The target is a branched-chain amino acid aminotransferase/4-amino-4-deoxychorismate lyase from Chamaesiphon.

Target sequence: MGNLYWYCGELIAADTIELKIDDPGLLYGATVFTTFKTATLSTYLYELHCDRLRFSIDDLDWCQPDWAKVRSGVAYLMPHFSILRVTIFFDGRELITGRELPPNLANWQQEGVTAIIADGQLTRSLSQHKTGNYLAPWLALKQARNNNIQEAILINDRGDWLETTTGNLWGYRDGCWYTPPLSAGILPGIARSQILATLIQQNRQVLEIEWTPAWVKDLESIGYSNSVIDFIPIHTVITPVGTLNYAASHPAIAEVRSL

Starting nanobody (VHH), numbered sequentially rather than by an antibody scheme: EVQLVESGGGVVQPGGSLRLSCAASGFKFSDYGMYWYRQAAGIERELIASIRTSGKTYYVDSVKGRFTISRDNSENTMYLQMNSLRAEDTGLYYCAKSLLGAGYVLRRPEAIDYWGQGTLVTVSS

Predicted complex (target, then binder):
Amino acid sequence: MGNLYWYCGELIAADTIELKIDDPGLLYGATVFTTFKTATLSTYLYELHCDRLRFSIDDLDWCQPDWAKVRSGVAYLMPHFSILRVTIFFDGRELITGRELPPNLANWQQEGVTAIIADGQLTRSLSQHKTGNYLAPWLALKQARNNNIQEAILINDRGDWLETTTGNLWGYRDGCWYTPPLSAGILPGIARSQILATLIQQNRQVLEIEWTPAWVKDLESIGYSNSVIDFIPIHTVITPVGTLNYAASHPAIAEVRSL
Amino acid sequence: EVQLVESGGGVVQPGGSLRLSCAASGFKFSDYGMYWYRQAAGIERELIASIRTSGKTYYVDSVKGRFTISRDNSENTMYLQMNSLRAEDTGLYYCAKSLLGAGYVLRRPEAIDYWGQGTLVTVSS
């Protein structure tokens, strides 16, 4: 089984790519990206992912890609992979790569995972965009994984919980769902918006509020969301001053898991 | 409990001006990009303009240079100043909000989660 990817209109059977040594995508992470599951990708969901890319490219004053090439690359790679990543370089070059779902995903969705509070200096730069300048979240996740911890929670300089390295945070308490507000400096996640819409359609209470260190102790259940894993509960959070525990099997989780 | 209430529509001659307002409530207005859509008779709603939380704006080509979108976060209000109006500008103008939040350029109306009731603009000679 060979590796396969799409780059600048070409389907390439290799696991390496040739870039110029002065490529800003290489040197500075000057790319934006999105990641999604292929099995559940609808035309509507695909267009939302593309709209987020367009937003970032325009906001950063970068070059739009040939969107017909992006669509073709996704179409060609979808039969071969469970997950696609679409990367757009600052100059409009498209790179589409694939991978498989983690083998433990169903187990994590059912039983939950442990997370650790990241070092406060490991922040995701330009947090309204999903850029290739991802060193800090990658380091936080690597440090967590080296200690057999599945995720890390990123914080601001006040210690407020923002997002995980890969997803948006959710919490439940006494009939209400909570997620940090976009003004806190988090990614406006596609899955986040879908969960919000579902909760509102089901007449569930949901609030966007800041997650201060004192306030998070009052939550009954927490988890994180992204377009690949849908929703994963977090049953344990390791902090610098102790361990916090949350219900991974809380009945309310079904309200967000059935997306 | 999200409410979007448009006002300022009316009848105007070609070349005239109108200012539309959208009063918003039930959410943190400053956290969300906001949209104006237009619906002409026999046509689906189309994006006209958007404004991000940063204040950065987007306009479709047919209104660029003639329409100005703005927002006042202290009053939870968005505006559309429409100048040099043309007959093709006639339609029902909607204020809109998406749960995506950032003010993406959302050309497909199915990505909008909340709509106002609309305010009618008639440009007739």
């Amino acid at each position: 089984m060979g590796n396969l990817y799409w780059y600048c209109g070409e389907l390439i059977a290799a696991d390496t790519i040739e870039l110029k040594i002065d490529d800003p995508g290489l040197l500075y992470g000057a790319t934006v990206f999105t990641t999604f599951k292929t099995a559940t990708l609808s035309t509507y969901l695909y267009e939302l992912h593309c709209d987020r890319l367009r937003f970032s490219i325009d906001d950063l004053d970068w070059c739009q890609p040939d969107w017909a090439k992006v669509r073709s690359g996704v179409a060609y790679l979808m039969p071969h992979f469970s997950i696609l990543r679409v990367t757009i370089f600052f100059d409009g070059r498209e790179l589409i790569t694939g991978r498989e779902l983690p083998p433990n995903l169903a187990n994590w969705q059912q039983e939950g995972v442990t997370a650790i509070i990241a070092d406060g200096q490991l922040t995701r730069s330009l947090s309204q965009h999903k850029t290739g300048n991802y060193l800090a979240p990658w380091l936080a996740l690597k440090q967590a994984r080296n200690n057999n911890i599945q995720e890390a929670i990123l914080i601001n300089d006040r210690g407020d919980w923002l997002e995980t390295t890969t997803g948006n945070l959710w919490g439940y308490r006494d009939g209400c769902w909570y997620t940090p507000p976009l003004s806190a400096g988090i990614l406006p996640g596609i899955a986040r918006s879908q969960i919000l819409a579902t909760l509102i359609q089901q007449n569930r209470q949901v609030l966007e509020i800041e997650w201060t260190p004192a306030w998070v102790k009052d939550l009954e259940s927490i988890g994180y969301s992204n377009s690949v894993i849908d929703f994963i509960p977090i049953h344990t959070v390791i902090t610098p001053v102790g361990t916090l525990n949350y219900a991974a099997s809380h009945p309310a989780i079904a309200e967000v898991r059935s997306l | 409990e999200v409410q979007l209430v448009e006002s300022g529509g009316g009848v105007v001659q070609p070349g005239g001006s109108l200012r539309l307002s959208c009063a918003a409530s039930g959410f943190k207005f400053s956290d969300y990009g906001m949209y104006w859509y237009r619906q002409a008779a026999g046509i689906e709603r189309e994006l006209i303009a958007s404004i991000r939380t940063s204040g950065k704006t987007y306009y479709v080509d047919s209104v660029k240079g003639r329409f100005t979108i703005s927002r006042d976060n202290s009053e939870n209000t968005m505006y559309l100043q429409m100048n040099s109006l043309r007959a093709e500008d006639t339609g029902l103008y909607y204020c809109a909000k998406s749960l995506l939040g950032a003010g993406y350029v959302l050309r497909r109306p199915e990505a909008i989660d909340y709509w106002g009731q609309g305010t009618l603009v008639t440009v007739s000679s």

All structures and outcomes here were predicted computationally, and none has been tested in the lab.

Round 1 made the change L99F in the binder's CDR3, and predicted affinity stayed about the same. Phenylalanine lay against the same helical target residues as leucine had: Ser193, Leu196, Ala197 and Ile200. Binder Tyr32 picked up a contact with target Leu182, but the larger ring brought no evident benefit, so Leu99 stayed.

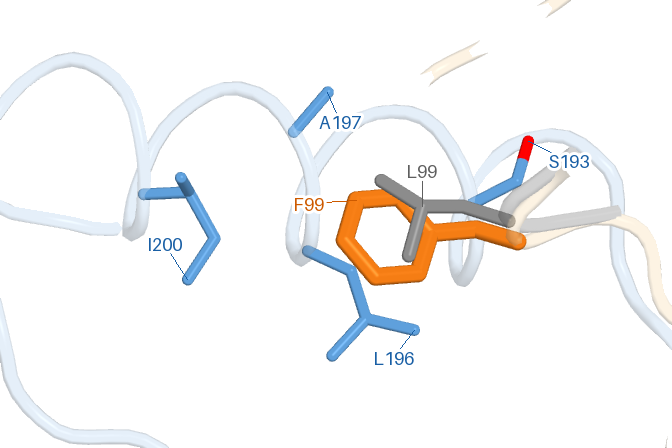
L99F beside target Ser193, Leu196, Ala197 and Ile200, with the old side chain gray, the new one orange and the target's residues blue. In every panel, a dashed line is a polar contact in that particular model; the discussion ignores those that don't recur across predictions.

Round 2 tried D31W in CDR1, which was expected to be a far weaker binder. The aspartate had rested against target Ser183 and hydrogen-bonded to it, whereas the tryptophan variant could not be placed reliably. Losing that bond or adding bulk may have been responsible.

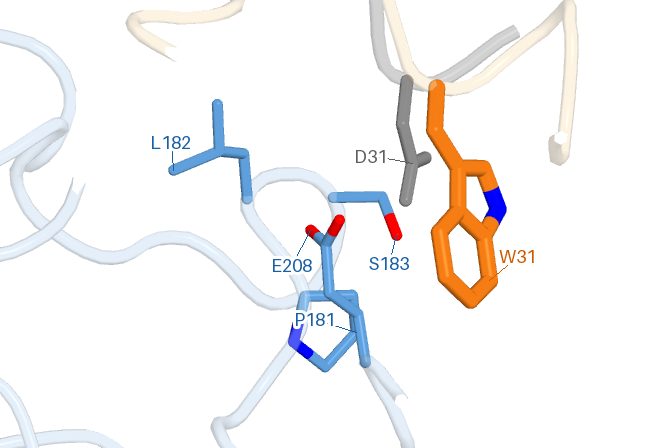
D31W with target Pro181, Leu182, Ser183 and Glu208.

In round 3, A102M in CDR3 was expected to enhance affinity. Alanine had reached only target Phe55, while methionine also extended to target Asp51 and Arg52, probably filling unused space. Elsewhere, binder Arg108 gained a salt bridge to target Asp51, and binder Tyr104 and Glu110 gave up some packing. This became the best design so far.

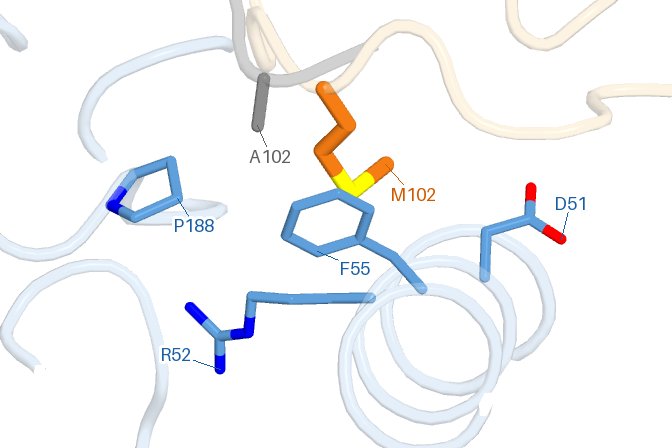
A102M with target Asp51, Arg52, Phe55 and Pro188.

Round 4 added Y104F in CDR3, and the variant was predicted to bind about as tightly. Tyrosine had lain along target Arg54, Phe55 and Asp58; phenylalanine kept Phe55 and met target Asp51, Arg52 and Pro188 instead. Packing was gained and lost elsewhere, and binder Arg108 lost its bridge to target Asp51. The hydroxyl seemed dispensable in this background, but the change was not carried forward.

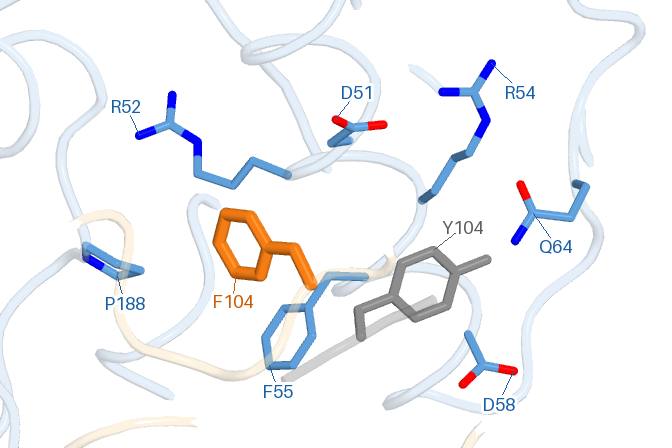
Y104F among target Asp51, Arg52, Arg54, Phe55, Asp58 and Pro188.

Round 5 tested D31G, which was expected to reduce affinity sharply. Glycine removed the side chain that had engaged target Ser183, and no dependable binding arrangement emerged. Since the smallest residue fared badly too, bulk alone seemed unlikely to explain the tryptophan result.

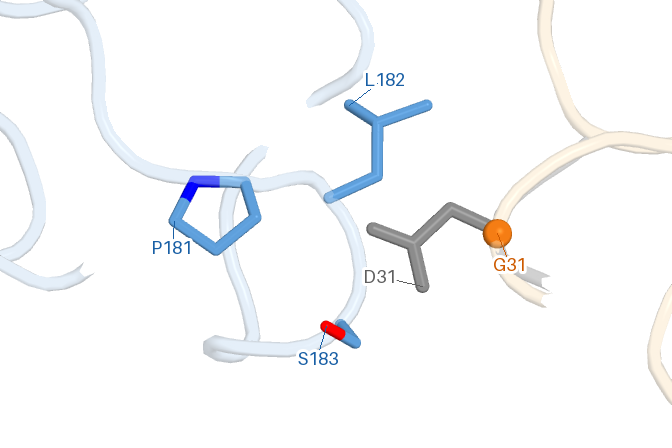
D31G laid onto the earlier design's pose, near target Pro181, Leu182 and Ser183.

With D31E in round 6, the nanobody was predicted to bind far more weakly. Glutamate preserved the charge and added just one methylene, yet its placement on the target was uncertain. That suggested aspartate's exact reach toward target Ser183 mattered, and that negative charge was not enough.

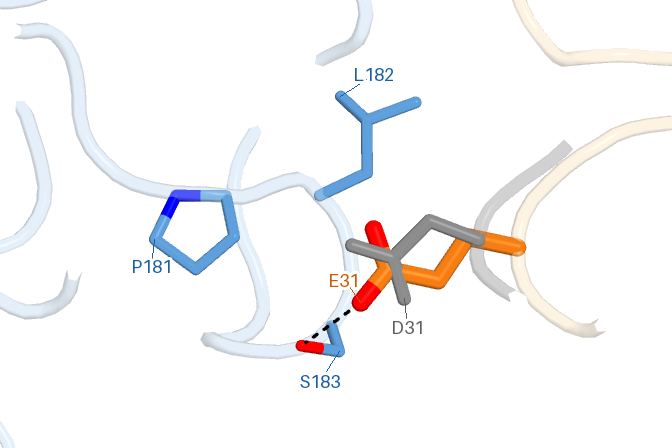
D31E next to target Pro181, Leu182 and Ser183.

Round 7 introduced R108Y in CDR3, giving what was expected to be a much weaker binder. Arginine had formed salt bridges with Glu47 and Asp51 on a target helix. A neutral tyrosine cannot pair with those charges in the same way, which may be why the variant had no well-defined position on the target.

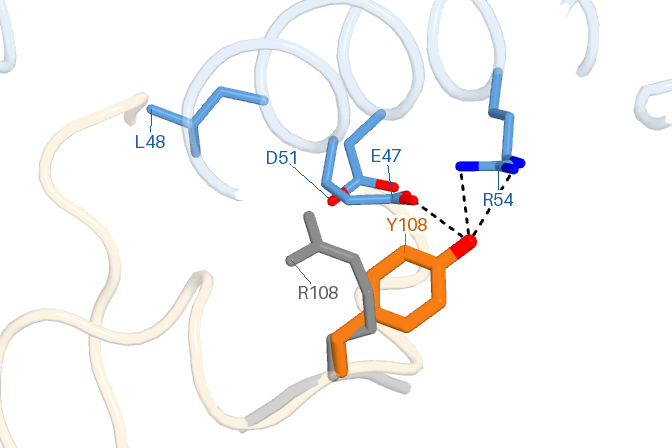
R108Y with target Glu47, Leu48, Asp51 and Arg54.

Round 8 brought L99N, and this variant was predicted to bind more tightly. Asparagine kept leucine's contacts with target Ser193 and Leu196 but let go of Ala197. Meanwhile, binder Asp31 gained packing against target Leu182 and a hydrogen bond to its backbone. Taken with the neutral phenylalanine result, this suggested that position 99 did not need hydrophobic bulk, and the benefit may have come indirectly through CDR1. Asn99 joined Met102 in the best design so far.

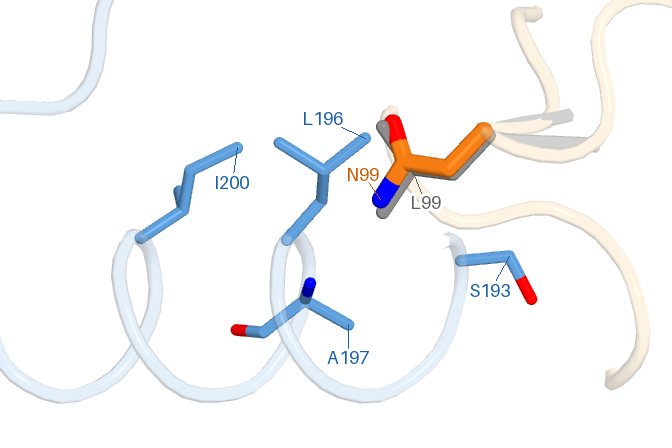
L99N alongside target Ser193, Leu196, Ala197 and Ile200.

In round 9, M102W was expected to enhance affinity greatly. In this background methionine touched target Arg52 and Phe55. Tryptophan kept these, added target Leu48, Asp51, Pro188 and Ile190, and hydrogen-bonded to the Pro188 backbone. An indole offers both a broad nonpolar face and an NH donor, which plausibly suited a partly hydrophobic pocket containing a backbone carbonyl.

Around it, binder Tyr104 gained a hydrogen bond to target Asp58, and the backbone of binder Arg107 bonded to target Asp51, which binder Leu106 no longer touched. Trp102 was carried forward.

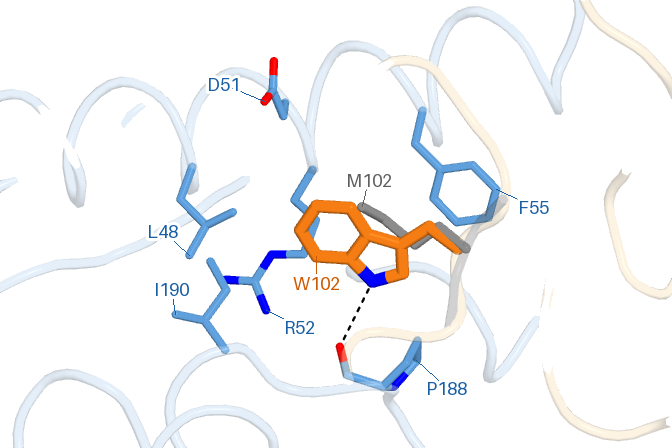
M102W among target Leu48, Asp51, Arg52, Phe55, Pro188 and Ile190.

Round 10 applied D31F to that design, and binding was predicted to be far weaker. By then the aspartate was hydrogen-bonding to the backbones of target Leu182 and Ser183 as well as to the serine side chain. A phenyl ring cannot make such bonds, and the complex could not be modelled with confidence. Aspartate apparently fitted this loop well despite the like charge of target Glu208 nearby.

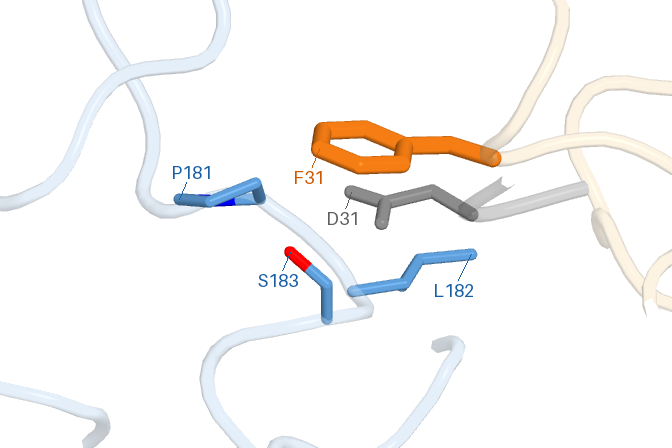
D31F by target Pro181, Leu182 and Ser183.

L100R, the CDR3 change in round 11, was expected to reduce affinity a great deal. Leucine had nestled against target Leu48, Ile190 and Ser193, of which arginine retained only Leu48. Binder Trp102 also lost its bond to target Pro188 and its contact with Ile190. A long, charged side chain probably sat poorly on this largely nonpolar patch.

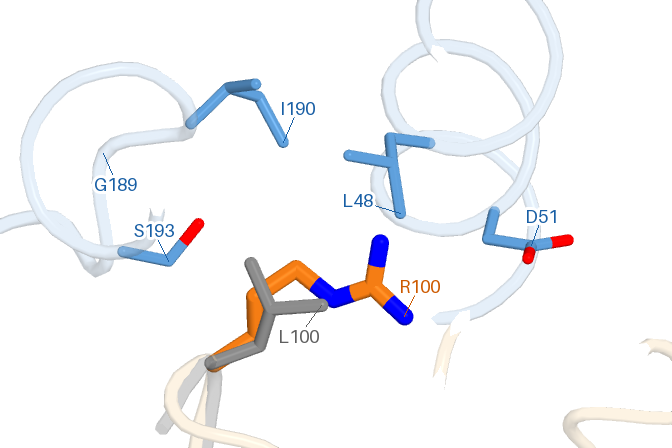
L100R with target Leu48, Asp51, Gly189, Ile190 and Ser193.

Round 12 made R52W in the binder's CDR2, and the result was expected to be a far weaker binder. Tryptophan still touched target Phe55, but arginine's salt bridges to target Asp58 and Asp59 were gone. The nanobody shifted, and target Asp58 also lost its salt bridge with binder Lys56 and its hydrogen bond with binder Tyr104. Positive charge appeared important opposite this acidic stretch.

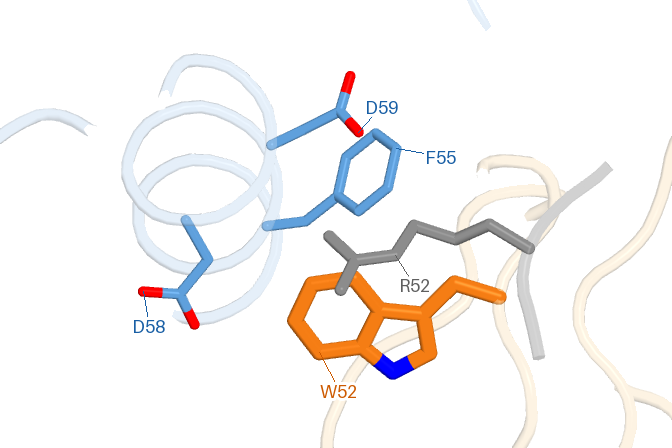
Binder change R52W with target Phe55, Asp58 and Asp59.

The round 13 variant, Y104M, was predicted to bind much more weakly. Tyrosine had covered target Arg54, Phe55 and Asp58, with a hydrogen bond to Asp58, while methionine met only target Arg52 and Phe55. Binder Trp102 again lost its Pro188 bond and Ile190 contact on the target. Phenylalanine's earlier tolerance pointed to the ring as the important feature, though that test preceded Trp102 and the hydroxyl may have mattered by now.

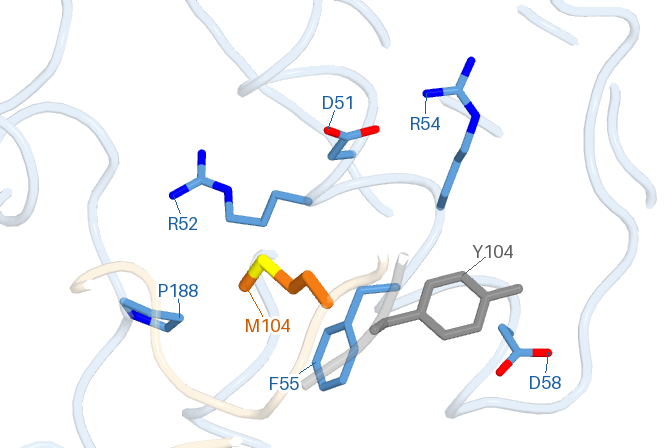
Y104M near target Arg52, Arg54, Phe55, Asp58 and Pro188.

Round 14 tried L100F, which was expected to lower affinity substantially. Phenylalanine touched target Leu48, Ile190 and Ser193 just as leucine had, but the nanobody moved. Hydrogen bonds from binder Trp102 and Lys56 to the target backbone disappeared, as did Trp102's contact with target Ile190. Alongside the arginine result, this implied that size and shape mattered here as well as hydrophobicity.

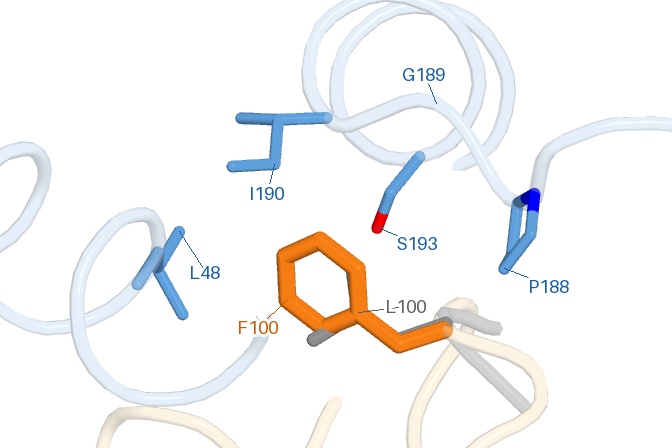
L100F beside target Leu48, Pro188, Gly189, Ile190 and Ser193.

In round 15, G101V in CDR3 gave a design predicted to bind far more weakly. Glycine had only grazed target Leu182, whereas valine pressed against target Phe55, Leu182 and Pro188. Despite this and some gains elsewhere, binder Trp102 lost both its packing and its hydrogen bond with target Pro188. Valine may have crowded its neighbor or restricted a loop shape that glycine allowed.

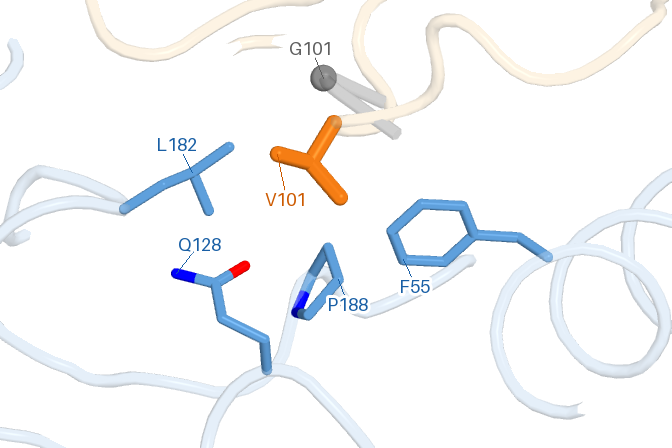
G101V with target Phe55, Gln128, Leu182 and Pro188.

Round 16 tested A111I in CDR3, and a large drop in affinity was expected. Alanine had sat against target Tyr44; isoleucine contacted target Leu48 instead. Binder Arg108 gained a salt bridge to target Asp51, but binder Trp102 came away from target Pro188 and binder Lys56 lost its bond to the backbone of target Asp58. The branched side chain likely disturbed how the loop was seated.

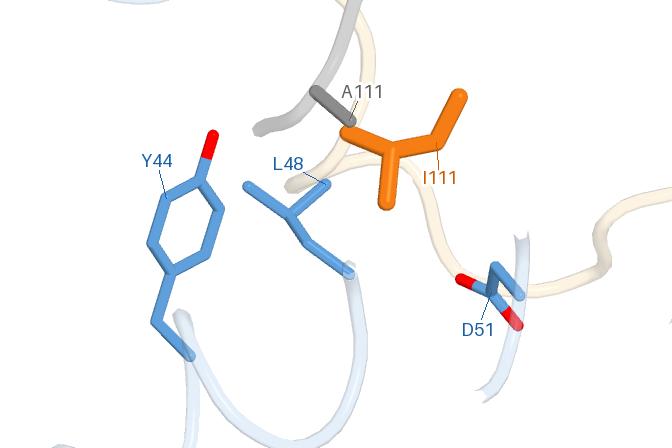
A111I next to target Tyr44, Leu48 and Asp51.

With W102G in round 17, the nanobody was expected to be a much weaker binder. The indole's extensive packing and hydrogen bond gave way to a faint touch on target Phe55. Binder Lys56, Tyr104 and Arg107 also lost hydrogen bonds, and new contacts from binder Asn99, Leu106 and Arg108 evidently did not compensate.

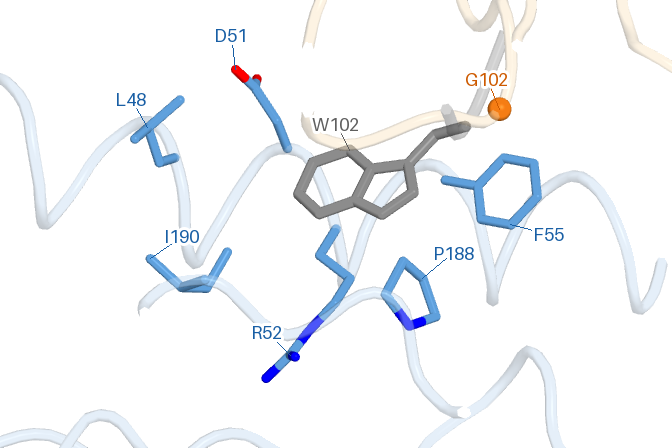
W102G among target Leu48, Asp51, Arg52, Phe55, Pro188 and Ile190.

The best design overall was the one from round 9. It differed from the start by L99N and A102W and was predicted to bind far more tightly, with a confidently modelled interface.

Its sequence: EVQLVESGGGVVQPGGSLRLSCAASGFKFSDYGMYWYRQAAGIERELIASIRTSGKTYYVDSVKGRFTISRDNSENTMYLQMNSLRAEDTGLYYCAKSNLGWGYVLRRPEAIDYWGQGTLVTVSS

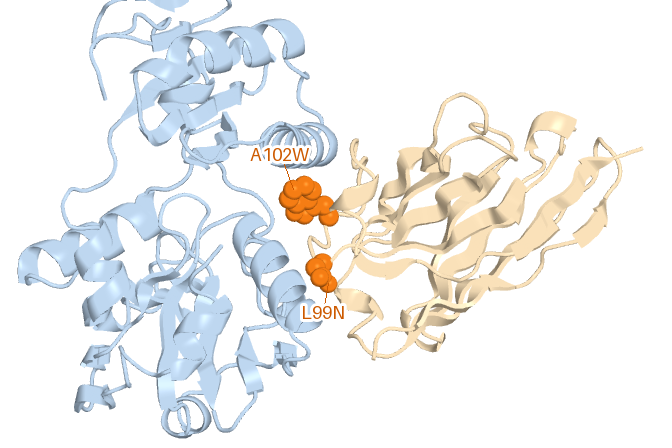
The whole final complex, with the target pale blue, the binder pale orange and the side chains that differ from the start as orange spheres.

For this target, the predictions favored a tryptophan at binder position 102, lying among target Leu48, Phe55, Pro188 and Ile190 and bonding to the Pro188 backbone. Around it on the binder they favored leucine at 100, glycine at 101, an aromatic ring at 104 and a small alanine at 111. At binder position 99, polar asparagine was preferred to leucine. The favored charged anchors were binder Asp31 against the target's Leu182–Ser183 loop, binder Arg52 opposite target Asp58 and Asp59, and binder Arg108 near target Glu47.

The predictions argued against replacing binder Asp31, even with glutamate, and against trading either arginine for an aromatic residue. They also disfavored extra bulk at binder positions 100, 101 and 111, where every larger side chain tried cost Trp102 its hydrogen bond to the target, even when new contacts formed elsewhere.